# Editing a nanobody against an Acinetobacter DUF2280 protein

The target is a DUF2280 domain-containing protein from Acinetobacter baumannii.

Target sequence: MARLNKRVKLYIVRSLATYETPSETARGVQEEFGITVTKQQCEAYDPTKKTGQDLSEEFKTEFYRVRKEMNDNLRANPIANIAYRLKRL

Starting nanobody, numbered sequentially like the target: QVQLQESGGGLVQPGGSLRLSCAASGFLGGISTLGWFRQAPGKEREFVAASSIYSGKLNYADSVKGRFTISTDNAKNTVYLQMNSLNSGDTAVYYCAARLLGQRSGYGPESFRYWGQGTQVTVSS

Backbone model:
């Protein structure tokens, strides 16, 4: 695959941080940028998984920042929280 | 939970200009695209312009190309629509809209999850 630029990587990081699956994230990359990536490539951008443990500190920081924002949003809206919890299962 | 609030609408003469603003708040980390739609009396809500946050791609409806410009101020979480050379066909309620990460691309209303309340633009002869 061609080297991904920073904007594409940031999209992937934030998509995963908001609980989108790697497959859903890959589809979003294709639709947003016209770039084909695999779900395995996307998995490398999830620092909560072994495949993402070497993610740069910049992207880890961004992941957890957005994940916290997402968790706070879900806690403030219990019905939305249930839907996202079910999606993760 | 994204809140969108439009401002800047009003009454303007044909040939005149207006600048609309849309302030976004709430869960901003999940937004992938900000855009503008409009709805004239008796018509369906139609796409006007959109700005893709990550790709930087700008899209315009054919009816506004060359007259309207969408822009963003990321520091203020605000999207703007500069409307020039206005005519009576531009009279409508203008809505700000947001698409989330993971939603399918498209410029129909179904591709956008969050909506503002709308701001009236009236072009009077």
């Amino acid at each position: 695959m061609a080297r991904l630029n920073k904007r594409v990587k940031l999209y992937i990081v934030r998509s995963l941080a908001t609980y989108e699956t790697p497959s859903e994230t890959a589809r979003g990359v294709q639709e947003e940028f016209g770039i084909t990536v695999t779900k395995q490539q996307c998995e490398a951008y999830d620092p909560t998984k072994k495949t993402g443990q070497d993610l740069s500190e910049e992207f880890k920081t961004e992941f957890y920042r957005v994940r916290k924002e997402m968790n706070d949003n879900l806690r403030a809206n219990p019905i939305a929280n249930i839907a996202y919890r079910l999606k993760r299962l | 939970q994204v809140q969108l609030q439009e401002s800047g609408g009003g009454l303007v003469q044909p040939g005149g200009s207006l600048r609309l603003s849309c302030a976004a708040s709430g869960f901003l980390g999940g937004i992938s695209t900000l855009g503008w739609f409009r709805q004239a009396p008796g018509k369906e809500r139609e796409f006007v312009a959109a700005s893709s946050i990550y790709s930087g791609k700008l899209n315009y409806a054919d009816s506004v190309k060359g007259r309207f410009t969408i822009s963003t101020d990321n520091a203020k979480n605000t999207v703007y629509l500069q409307m020039n050379s206005l005519n009576s066909g531009d009279t409508a309620v203008y809505y700000c809209a947001a698409r989330l990460l993971g939603q399918r691309s498209g410029y129909g209303p179904e591709s956008f999850r969050y909506w503002g309340q709308g701001t009236q633009v009236t072009v009077s002869s």

All structures and binding effects here are model predictions, not experimental findings.

## Trial 1

The binder's G29 (CDR1) hydrogen-bonds through its backbone to target E69. Its Y54 (CDR2) lies against target L10, Y11, R14 and F33, hydrogen-bonding to R14, while its L101 (CDR3) meets Y11 and R14. Does G29->S + Y54->F + L101->F hurt binding?

Prediction: No, it helps, and this variant becomes the incumbent, the best design so far. S29 hydrogen-bonds to target R65 and E69 and touches V66. F54 keeps the packing without the R14 hydrogen bond, and F101 adds target S15. Each edit may contribute.

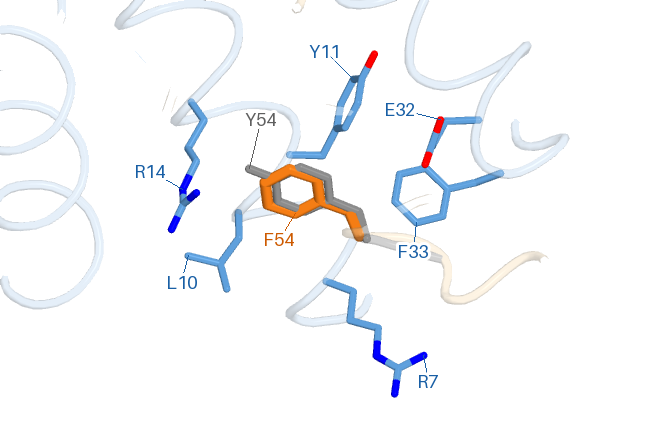
Y54->F near target L10, Y11, R14 and F33, with the old side chain gray, the new one orange and target residues blue. Each close-up shows one of several predicted models, with close polar atoms joined by dashes; the text goes by what most predictions agree on, which may be fewer bonds.

## Trial 2

The binder's F54 and F101 both rest on target Y11 and R14. What does F54->M + F101->T do to binding?

Prediction: It impairs binding severely, leaving no reliable pose. Flexible methionine and small threonine probably cannot replace two broad rings, though their effects are inseparable here.

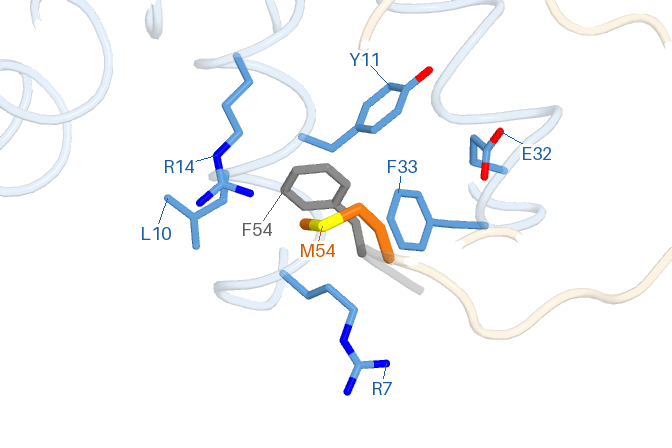
F54->M near target L10, Y11, R14 and F33.

## Trial 3

The binder's S29 bonds to target R65 and E69, its S32 (CDR1) grazes target E32, and its S55 (CDR2) bonds to E32 and touches F33. Is S29->E + S32->Y + S55->H an improvement?

Prediction: No, it is a large step backward, with no dependable placement. Three larger side chains may crowd the interface, and glutamate may repel target E69.

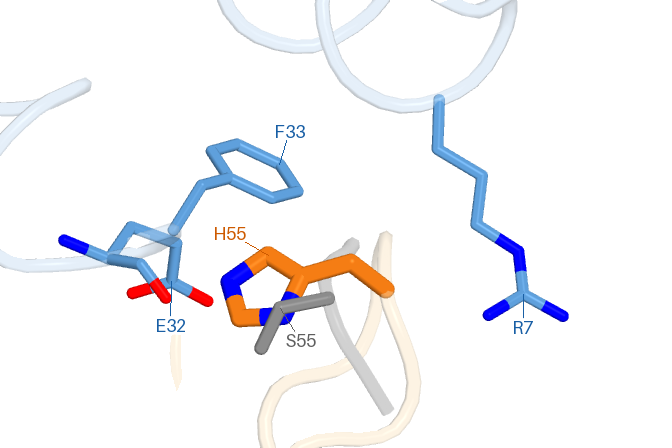
S55->H overlaid on the incumbent's pose, near target R7, E32 and F33.

## Trial 4

The binder's S32 only brushes target E32, while its S105 (CDR3) touches and hydrogen-bonds to target E31. Would S32->N + S105->A cost binding?

Prediction: No, it helps, giving a new incumbent. N32 skims target Y11 and E32, and A105 touches E31 without the hydrogen bond. These contacts do not explain the gain.

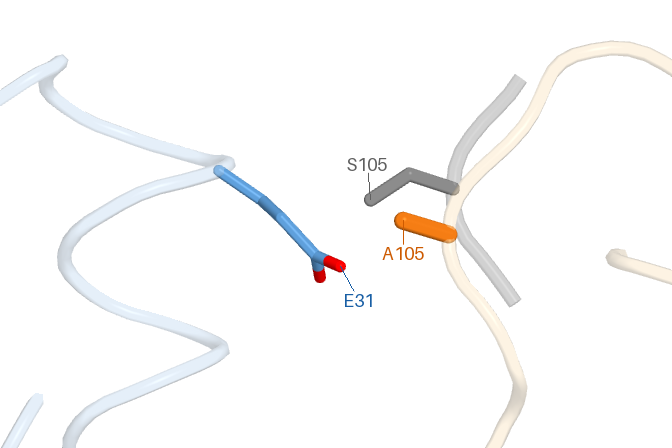
S105->A beside target E31.

## Trial 5

The binder's S29 sits against target V66, hydrogen-bonded to R65 and E69. How does S29->D affect binding?

Prediction: It impairs binding greatly. D29 forms salt bridges with target R14 and R65 but also lies near E62 and E69. Repulsion from those glutamates probably outweighs the attraction.

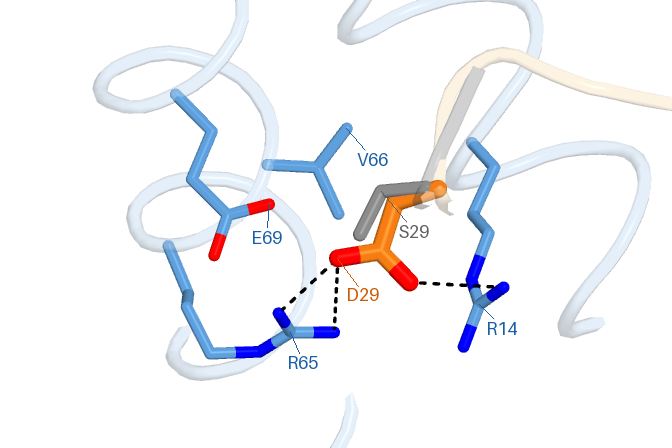
S29->D among target R14, R65, V66 and E69.

## Trial 6

The binder's F54 covers target L10, Y11, R14 and F33, and its S55 hydrogen-bonds to target E32. Does F54->Q + S55->Y improve on the incumbent?

Prediction: No, it falls far behind, and the pose becomes uncertain. Polar glutamine may suit this largely hydrophobic patch poorly, or tyrosine may be too bulky for serine's place.

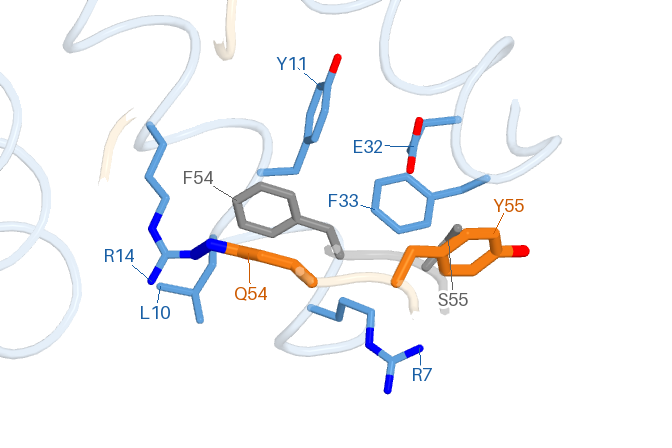
F54->Q + S55->Y near target Y11, R14, E32 and F33.

## Trial 7

The binder's F54 has target L10, Y11, R14 and F33 around its ring. Does F54->Y hurt binding?

Prediction: Yes, binding suffers. Y54 regains the hydrogen bond to target R14 but loses F33. Backbone hydrogen bonds from binder S55 to target E32 and binder F101 to target Y84 also disappear. Accommodating the hydroxyl may shift the ring and surrounding loops.

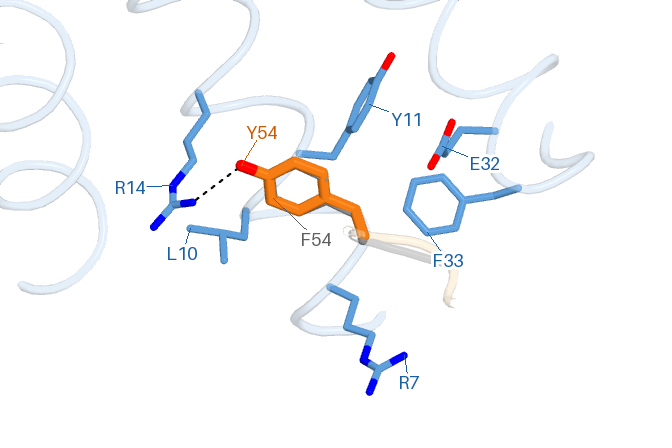
F54->Y near target L10, Y11, R14 and F33.

## Trial 8

The binder's F101 contacts target Y11, R14 and S15, and its backbone bonds to Y84. The backbone of binder G102 (CDR3) bonds to target E20. What does F101->S + G102->E do to binding?

Prediction: It impairs binding severely, and no credible pose emerges. Losing the ring, placing an acid near target E20, or both could be responsible.

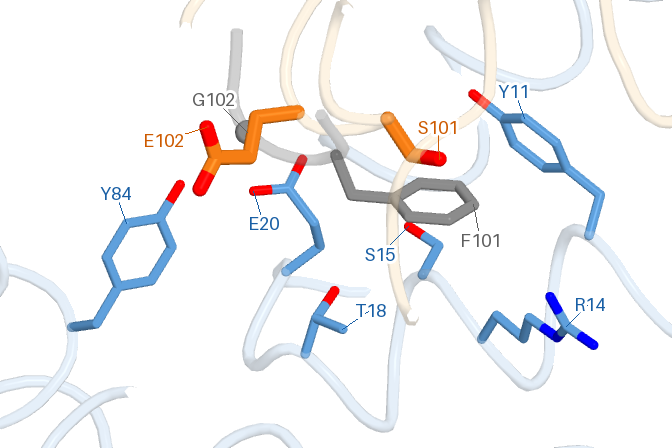
F101->S + G102->E overlaid on the incumbent's pose, near target Y11, R14, S15 and E20.

## Trial 9

The binder's G102 hydrogen-bonds to target E20, and its A105 touches target E31. Is G102->I + A105->Q an improvement?

Prediction: No, it is a step backward. I102 leans on target E20, Y84 and K87 without the backbone bond, and Q105 finds no lasting partner. Hydrogen bonds rearrange elsewhere, with binder S29 losing target R65, so the whole binder may have shifted.

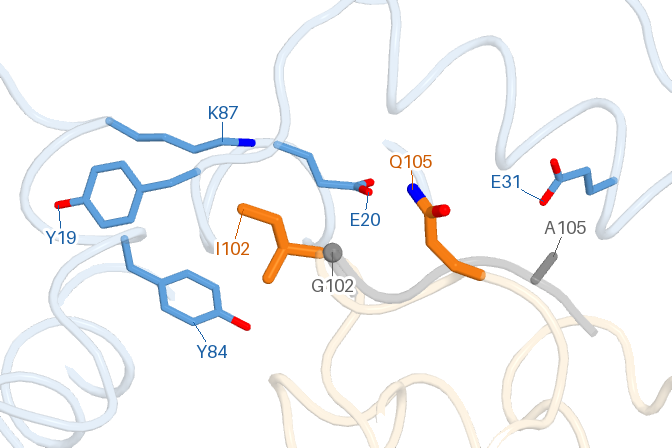
G102->I + A105->Q near target E20, E31, Y84 and K87.

## Trial 10

The binder's F27 (CDR1) lies on target E69, M70 and N73, its F101 on Y11, R14 and S15, and its G102 bonds to E20. Would F27->V + F101->Y + G102->Y harm binding?

Prediction: Yes, binding suffers badly, with no trustworthy pose. Valine offers less packing surface and the tyrosines may crowd CDR3, but no edit can be singled out.

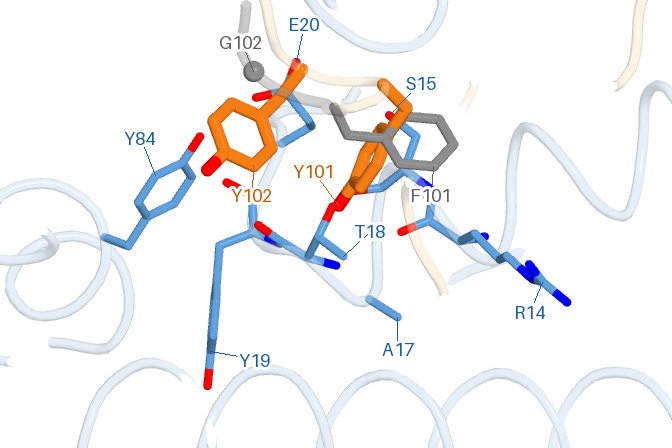
F101->Y + G102->Y overlaid on the incumbent's pose, near target R14, S15, E20 and Y84.

## Trial 11

The binder's S29 links target R65 and E69. What happens to binding with S29->R?

Prediction: Binding is greatly impaired, and the binder has no convincing placement. Arginine is probably too long here and may repel target R14 and R65. This mixed-charge site seems to welcome neither charge.

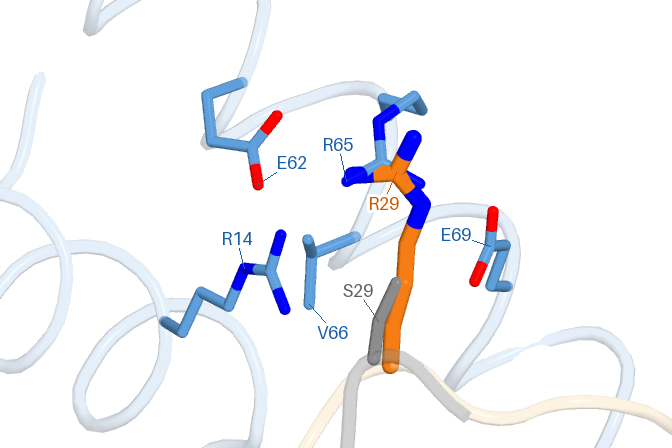
S29->R overlaid on the incumbent's pose, near target R14, E62, R65 and E69.

## Trial 12

The binder's A105 rests against target E31. Does A105->Y improve on the incumbent?

Prediction: Yes, and it becomes the new incumbent. Y105 packs against E31 and hydrogen-bonds to its backbone, a combination that plausibly explains the gain. At target E32, binder S52 (CDR2) gains a hydrogen bond while binder S55 loses its backbone one.

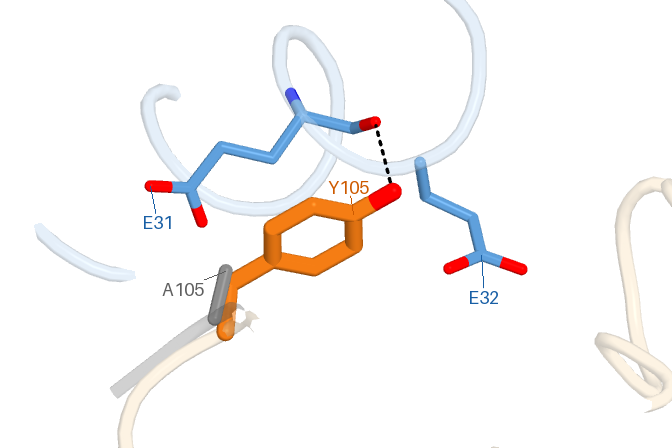
A105->Y beside target E31 and E32.

## Trial 13

The binder's K57 (CDR2) grazes target E31 and E32, its G102 bonds to E20, and its Y105 bonds to E31. Does K57->N + G102->Y + Y105->F hurt binding?

Prediction: Yes, binding suffers greatly. N57 bonds to target E32's backbone, and Y102 keeps the E20 bond while packing against E20, M70 and Y84. F105 touches target R27, G28 and E31 without a hydrogen bond. That lost bond or strain at 102 may outweigh the added contacts.

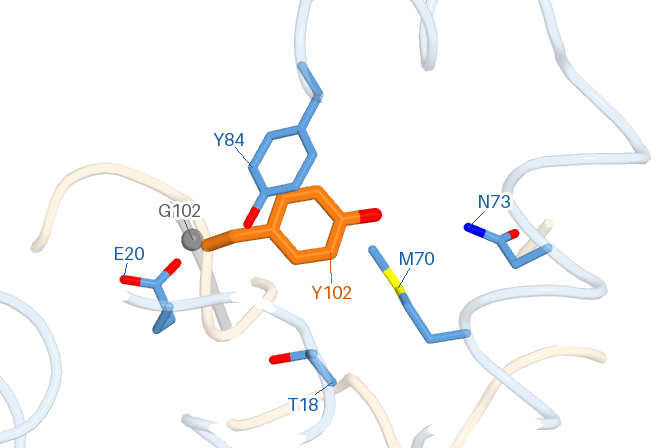
G102->Y near target E20, M70 and Y84.

## Trial 14

The binder's F27 covers target E69, M70 and N73, its F101 covers Y11, R14 and S15, and its Y105 holds E31. What does F27->G + F101->L + Y105->F do to binding?

Prediction: It impairs binding severely, leaving the pose unresolved. Removing two rings and a hydroxyl probably weakens several anchors at once.

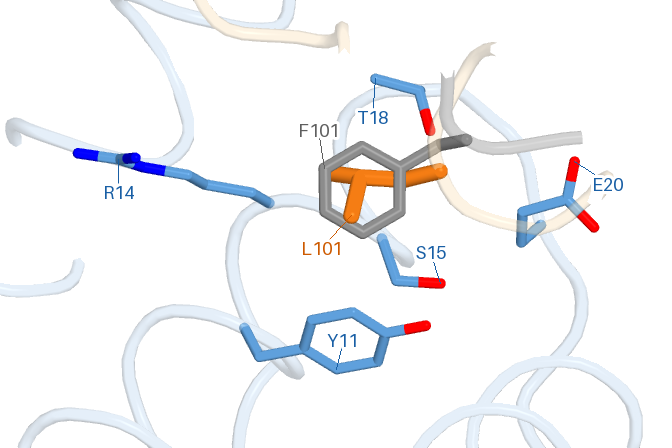
F101->L near target Y11, R14 and S15.

## Trial 15

The binder's L100 (CDR3) has no persistent target contact. Is L100->A an improvement?

Prediction: No, it is about on par, so the incumbent keeps L100. A100 likewise lacks a steady partner, which likely explains the tolerance. Contacts gained elsewhere, including binder R113 with target N81, bring no clear benefit.

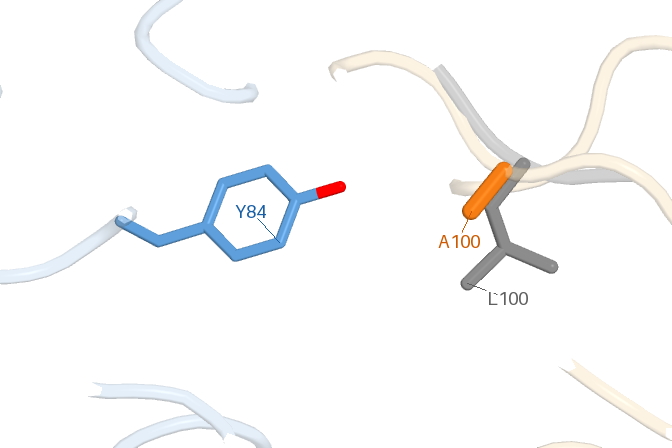
L100->A with target Y84.

## Trial 16

The binder's S29 touches target V66 and hydrogen-bonds to R65 and E69. Would S29->M cost binding?

Prediction: Yes, binding suffers, though less than with aspartate or arginine. M29 packs against target R14, R65, V66 and E69 but makes neither hydrogen bond. Nonpolar bulk seems a poor substitute for serine's hydroxyl.

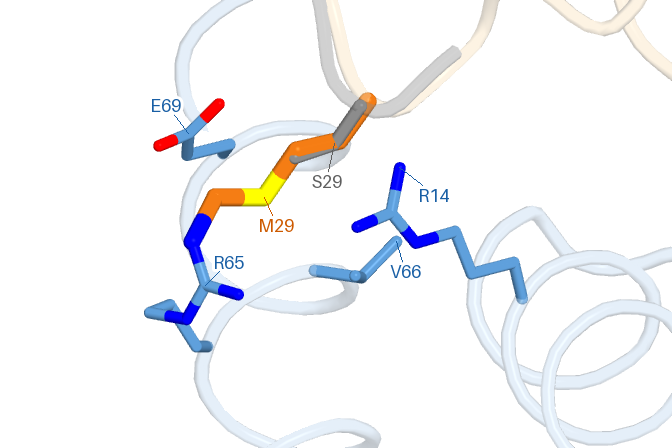
S29->M among target R14, R65, V66 and E69.

## Trial 17

The binder's F54 meets target L10, Y11, R14 and F33, with a backbone bond to R7. Its K57 skims target E31 and E32, and its F101 contacts Y11, R14 and S15. How does F54->Y + K57->R + F101->L affect binding?

Prediction: It impairs binding greatly. Y54 trades the bond to target R7 for one to R14, R57 bonds to the backbones of E31 and E32, and L101 loses S15. Binder S52 also loses its bond to E32. Tyrosine at 54 was unfavorable alone, and the other edits may deepen the loss.

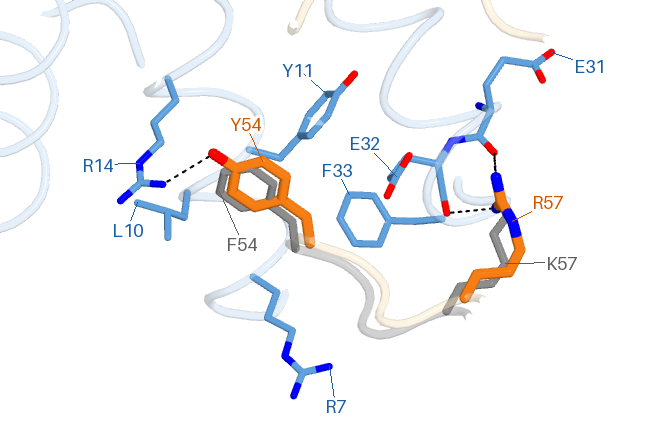
F54->Y + K57->R near target R7, R14, E31 and E32.

## What the predictions favor

The best design comes from trial 12 and carries G29->S + S32->N + Y54->F + L101->F + S105->Y. It is predicted to bind far better than the start, with a confidently modelled interface.

Final sequence: QVQLQESGGGLVQPGGSLRLSCAASGFLSGINTLGWFRQAPGKEREFVAASSIFSGKLNYADSVKGRFTISTDNAKNTVYLQMNSLNSGDTAVYYCAARLFGQRYGYGPESFRYWGQGTQVTVSS

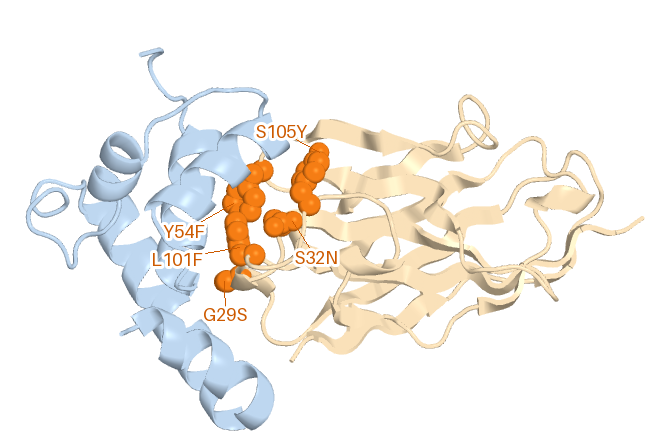
The final complex, with the target pale blue, the binder pale orange and side chains that differ from the start as orange spheres.

The predictions favor aromatic rings on the target's Y11 and R14 patch. At binder position 54, phenylalanine beats tyrosine in a direct comparison. Binder F101 shares that patch, and binder F27 covers target E69, M70 and N73, although both were only edited alongside other positions.

Polar sites favor neutral hydrogen-bonding side chains: binder S29 between target R65 and E69, binder S52 and S55 at target E32, and binder Y105 at target E31. Binder G102 offers its backbone to target E20, while position 100 tolerates alanine.

The predictions argue against charge or bulk at binder position 29 and, less directly, against enlarging 55 or 102 or removing the rings at 27, 54 and 101. An added contact or salt bridge does not by itself mean stronger predicted binding.